# Side-chain swaps in a minibinder against a Sordariomycetes NAD(P)-binding domain-containing protein

The binder covers a largely nonpolar surface formed by a helix, neighbouring strands and loops of the target, an NAD(P)-binding domain-containing protein from Sordariomycetes. Two helices of the 75-residue binder lie across this surface, and its C-terminal loop runs alongside a target strand. All structures and binding outcomes here are computed, not measured.

Target sequence: MSTVLVAGGTGSIGRAIVEALVEQGKFKVTVLGRKSNAELEERLGARVIATDYGTVDGLVSILEENKVDTVISALGGLAPPDAEKALIHAAEASSVTRRFIPSVFGVKYRPEYA

Starting binder: SKTITLDIFDDATGETVELEFTPDSLSQFGAYLAEALEKAEEKGDEEKRKFVKSLVKNFIFALMKNPDASLVLKK

Backbone model:
């Protein structure tokens, strides 16, 4: 069973993604959000880990401890400015993470930022 | 520019639509889905919410199936 982590999984689009993965029944789903409590986890059917995306090392620990194979980013314009960049670096550094799907839901790629 | 082709299943029609995306048009499509979902939730339009949610589901699964749509990380 693959473990998928959804960053921004408590927001509107993120909840839809989490629900789809949970309903599929083939994934262990972990969610990153701003806060976590038992009611939120029960509603989503997935563990929710609170993070401020503050350090790459903290994100690496989350990915490795939860054996995250695939990261899906649903981070939007309300996420901290460098959150997705930090998460990409963490996924690259994680010994267990093999795939990262960047957010296509609220942050446009621009060549001048590369 | 590199493009990717996604096979997106439409639950309402039962048909699979093949769509080709540039990086920019992929983000535009994702943003449209996100906005449509938010608007349906704000209006309490449950029928539209379920429809958009099904498109989001099939979009994300299409992204997961296409190695060109993700960063494949060697370990």

Each mutant is made from, and compared with, the working design, meaning the best design so far. Swaps always refer to binder residues.

## 1. V56Y

The V56Y mutant ranks far worse than the starting design. V56, in the second helix, rests against target I13. With tyrosine, the complex cannot be modelled with confidence, so the new contacts are unknown. The aromatic ring may be too large for a space that suits valine.

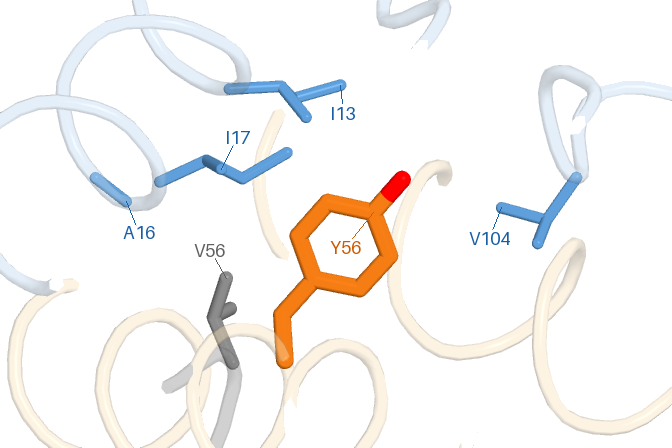
V56Y near target I13, A16, I17 and V104, with the old side chain gray, the new one orange and target residues blue. The close-ups each come from a single predicted structure, whose polar contacts are dashed; only those that persist from model to model count as bonds in the text.

## 2. D24W, G30W and L73W

Together, D24W, G30W and L73W reduce predicted binding. Position 24 makes no lasting contact either way. In the first helix, W30 reaches target I13, I17 and V104, but binder F59 loses target V104 and F105. In the terminal loop, L73 lies against target A91, E92 and T97–R99, with a backbone hydrogen bond to R98; W73 retains only the R99 contact. Either disruption could outweigh the added packing.

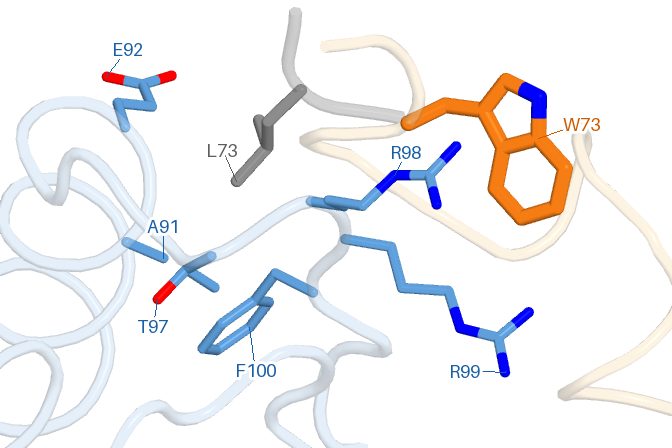
L73W beside target A91, E92 and T97–F100.

## 3. L26W, E41S and F59Y

Predicted binding is much weaker with L26W, E41S and F59Y. Serine, short and uncharged, gives up the hydrogen bond to target S12 and the salt bridge to R15 made by E41. W26 still meets target V104, and Y59 still meets V104 and F105. The lost polar contacts are a plausible cause, though the larger side chains may also fit poorly.

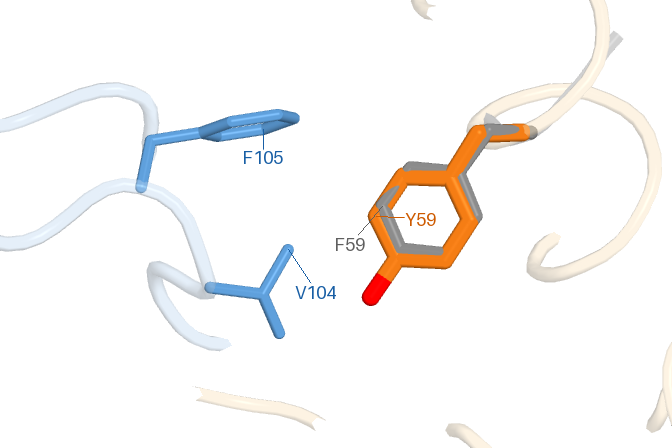
F59Y with target V104 and F105.

## 4. E41D, V56A and K75L

Combining E41D, V56A and K75L is expected to hurt. The shorter D41 keeps the hydrogen bond to target S12 but not the R15 salt bridge, and A56 only grazes target I13 and I17. L75 cannot make the side-chain hydrogen bonds that lysine offers the target backbone, and it loses steady contact. Every swap removes something, so none can be singled out.

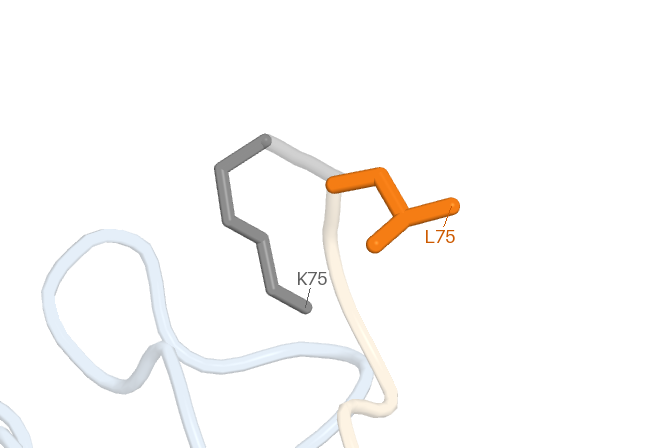
K75L, with the old binder laid onto the new pose and no target residue near enough to draw.

## 5. L26M, F59L and M64L

The mutant carrying L26M, F59L and M64L ranks worse. M26 preserves the contact with target V104, whereas L59 loses V104 and holds only F105. M64, in the second helix, reaches target L21, F27, I72 and I101; the shorter, branched leucine loses L21 and F27. Less complete filling of the nonpolar surface probably explains the result.

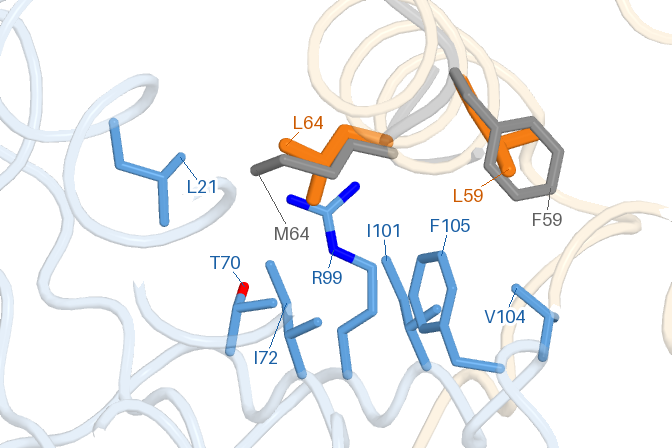
M64L and F59L among target L21, I72, R99, I101, V104 and F105.

## 6. L37E, I60V and S70N

With L37E, I60V and S70N, predicted binding is greatly reduced. E37 puts a carboxylate against nonpolar target I13, formerly covered by leucine. V60 keeps target I17 but no longer reaches I72. N70 trades packing against target I101 for a hydrogen bond to the F100 backbone, while binder L73 loses its backbone bond to R98. The new bond appears not to offset these changes.

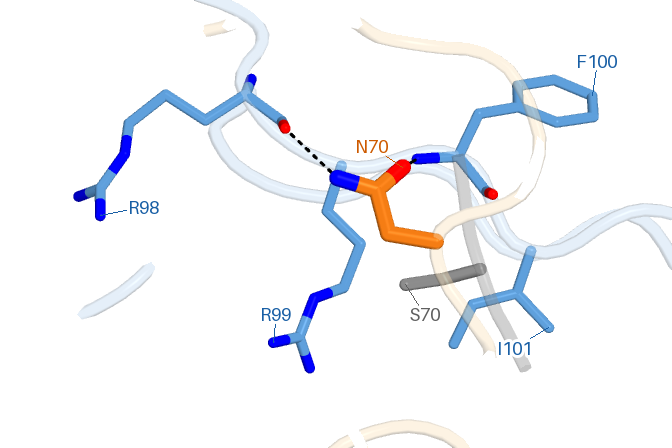
S70N alongside target R98–I101.

## 7. G30L

On its own, G30L is expected to hurt. Glycine only brushes target V104 and F105, and leucine packs against both. However, binder F59 loses those same residues, as it does in the mutant containing G30W. This suggests that glycine leaves room for the F59 ring, and that bulk here displaces a useful contact.

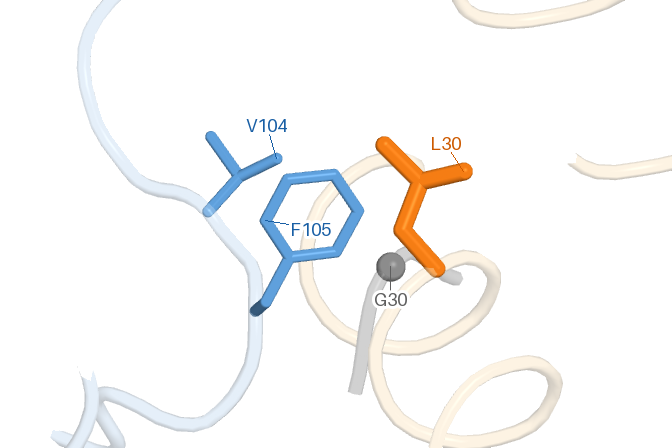
G30L facing target V104 and F105.

## 8. L37E, I60V and L63I

The combination of L37E, I60V and L63I ranks far worse. E37 now hydrogen-bonds to target S12 and leaves I13, while V60 again falls short of target I72. I63 retains the leucine's contact with target I101, though binder S70 loses it. The pair shared with mutant 6, L37E and I60V, points to a need for nonpolar coverage, without showing which swap matters more.

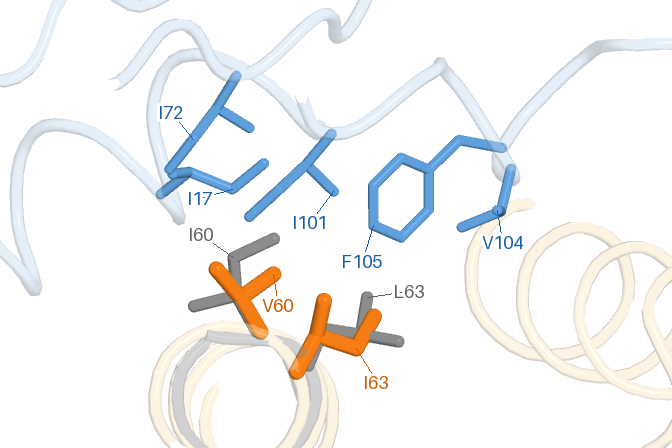
I60V and L63I with target I17, I72, I101, V104 and F105.

## 9. L73F

L73F improves predicted binding. Phenylalanine keeps the contacts with target A91, E92, R98 and R99, including the R98 backbone bond, and exchanges T97 for F100. Nearby, binder L71 gains target I88. The ring seems to fill this site between helix and strand better than leucine, whereas the tryptophan of mutant 2 may be too large. L73F enters the working design.

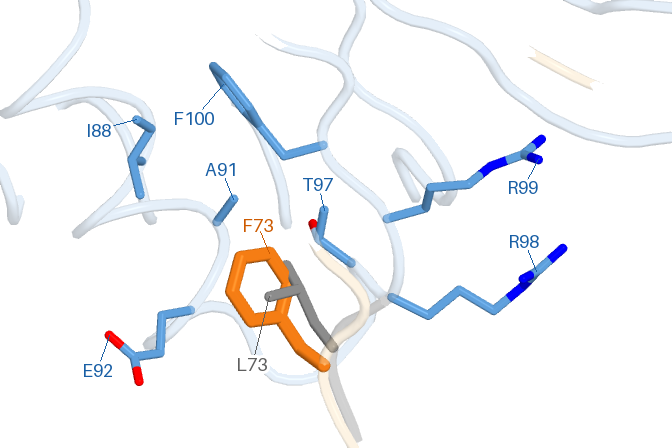
L73F among target I88, A91, E92 and T97–F100.

## 10. L26W, E38A and F73L

Against the updated working design, L26W, E38A and F73L give much weaker predicted binding. Restoring L73 forfeits its position's contact with target F100, and binder L71 loses I88. W26 makes only glancing contact with target V104, and position 38 stays marginal beside target S12. Reversing the previous gain probably contributes, as may the looser fit at 26.

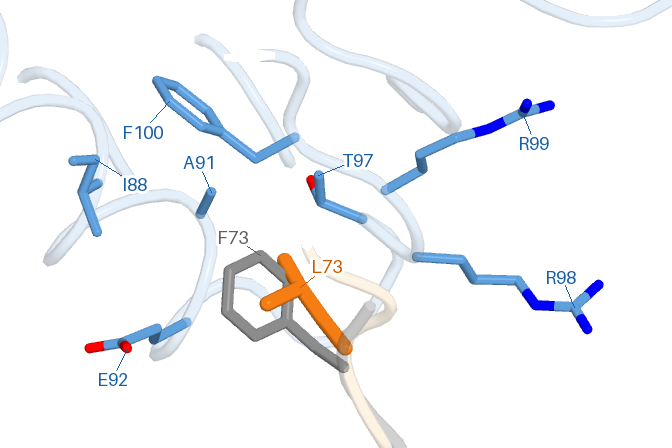
F73L with target I88, A91, E92 and T97–F100.

## 11. K75E

The charge reversal K75E ranks worse. The terminal lysine hydrogen-bonds to the backbone of target A91, E92, S94 and T97, where a helix ends; glutamate merely skims R98. Exposed carbonyls at a helix end suit a positively charged donor. Neither glutamate nor the leucine of mutant 4 provides one, which likely explains why both disengage.

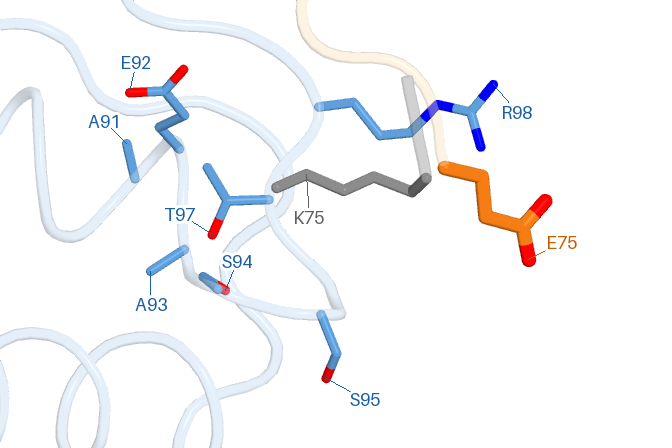
K75E near target A91–S95, T97 and R98.

## 12. A31F, F61W and F73Q

Introducing A31F, F61W and F73Q is expected to hurt. F31 adds packing against target F105. W61 shifts from target A20 to L21 and F27 while keeping Q24, and binder M64 loses L21 and I101. The polar Q73 retains only a faint contact with target R98. Vacating the phenylalanine site and crowding M64 are both plausible costs.

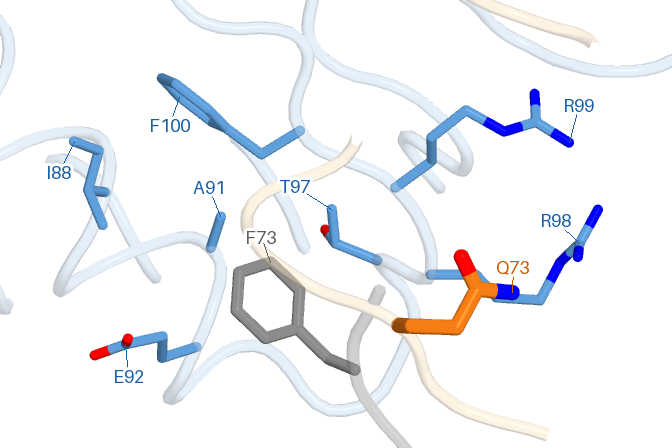
F73Q beside target I88, A91, E92 and T97–F100.

## 13. A31Q

Predicted binding is essentially unchanged by A31Q. Like alanine, glutamine at this first-helix position forms a backbone hydrogen bond with target V104. It also packs against F105 and G106 and hydrogen-bonds to the G106 backbone. These additions may only balance the cost of ordering a flexible side chain. The working design keeps A31.

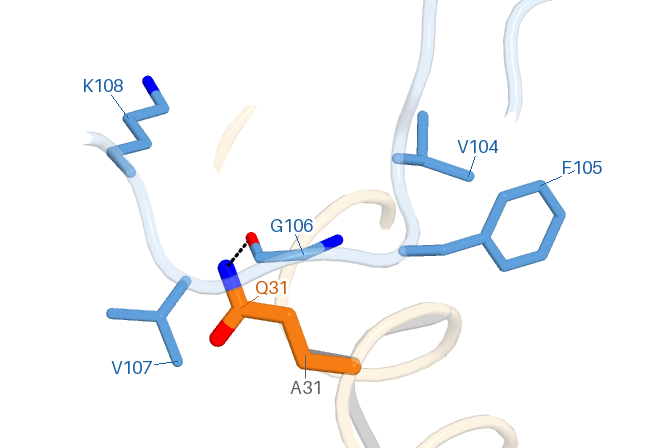
A31Q along target V104–K108.

## 14. V72I

The V72I mutant ranks about level with the working design. In the terminal loop, valine lightly touches target R98, while the slightly longer isoleucine lies against R99. This contact appears to add little, and V72 stays.

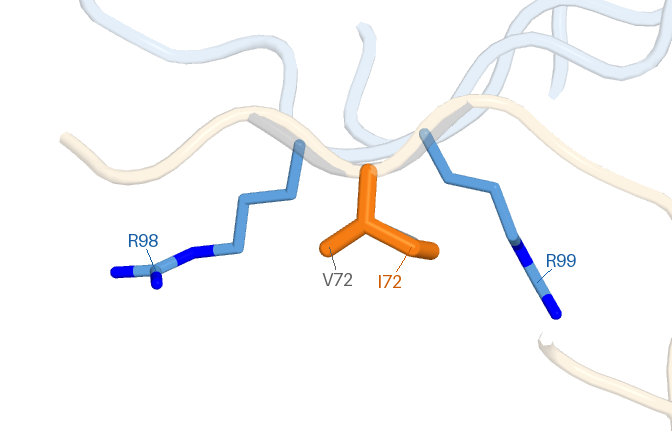
V72I next to target R98 and R99.

## 15. E38K

E38K is expected neither to help nor to hurt appreciably. Both side chains extend from the first helix and hardly reach target S12. Charge seems unimportant at so peripheral a position, and the swap is not kept.

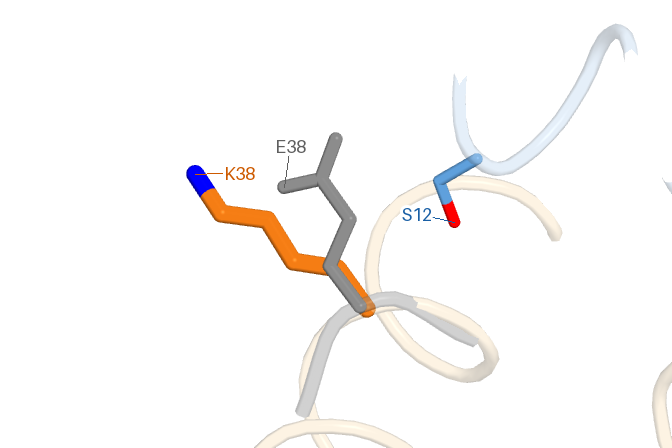
E38K near target S12.

## 16. D24T, A34L and V72S

Predicted binding is reduced by D24T, A34L and V72S. T24 gains target Y109, L34 meets target I13 as alanine does, and position 72 remains marginal. Elsewhere, binder A31 loses its backbone bond to target V104, and binder F61 loses A20. The bulkier L34 may shift the helices, although no mutant tests it alone.

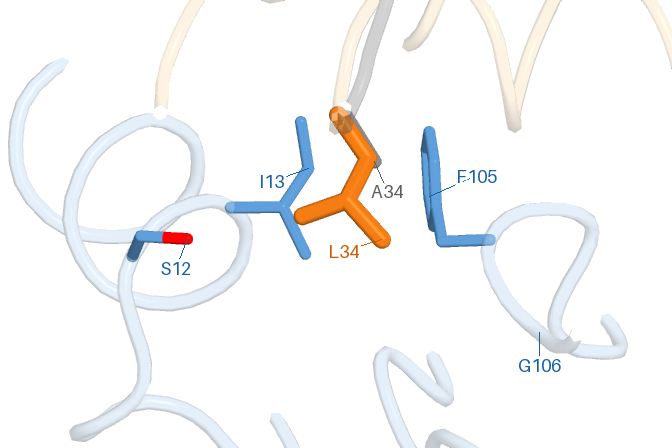
A34L with target S12, I13, F105 and G106.

## 17. Q28E, F29Y and A31Q

The mutant with Q28E, F29Y and A31Q ranks better. Positions 28 and 29, in the first helix, make no steady target contact before or after. Q31 lies loosely along target V104–V107, without the backbone bond to V104. These contacts do not explain the gain, and A31Q alone was neutral, so no single swap can be credited. All three enter the working design.

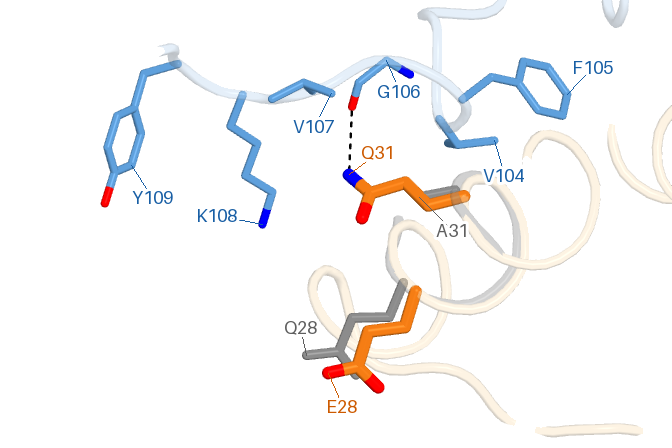
A31Q and Q28E near target V104–Y109.

## What the target favors

The best design carries Q28E, F29Y, A31Q and L73F. It ranks far better than the start, and its interface is predicted with confidence.

Final binder: SKTITLDIFDDATGETVELEFTPDSLSEYGQYLAEALEKAEEKGDEEKRKFVKSLVKNFIFALMKNPDASLVFKK

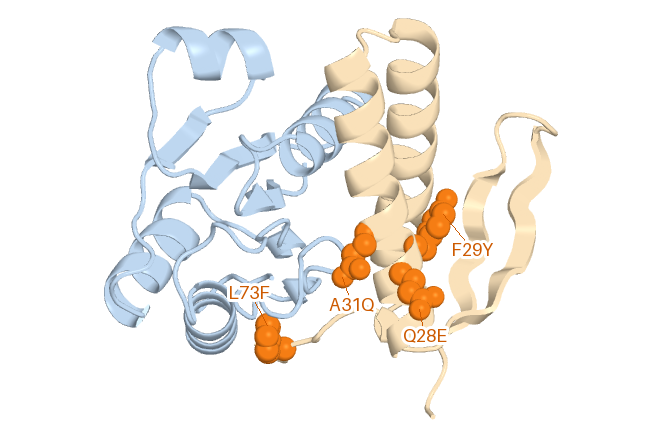
The final complex, with the target pale blue, the binder pale orange and the changed side chains as orange spheres.

The predictions favor closely fitted nonpolar side chains across the centre. Binder A34, L37 and V56 cover target I13; I60 and M64 span target I17, L21, F27, I72 and I101; and L26 and F59 meet the target's V104–F105 loop, with glycine at 30 apparently leaving room. Much of this evidence comes from combined swaps, so individual preferences are tentative.

Along the target strand, the predictions favor phenylalanine at binder position 73, with backbone bonds from 71 and 73 to target F100 and R98. At the edges, they favor lysine at 75 for the target's helix end and, less certainly, glutamate at 41 to reach target S12 and R15.

They disfavor bulk at binder position 30, tyrosine at 56 and an acid at 75. Charge at 37, shorter side chains at 60 and 64, and tryptophan at 26 occur only in combinations that rank worse. Positions 31, 38 and 72 tolerate the single swaps tested, and extra contacts alone do not ensure stronger predicted binding.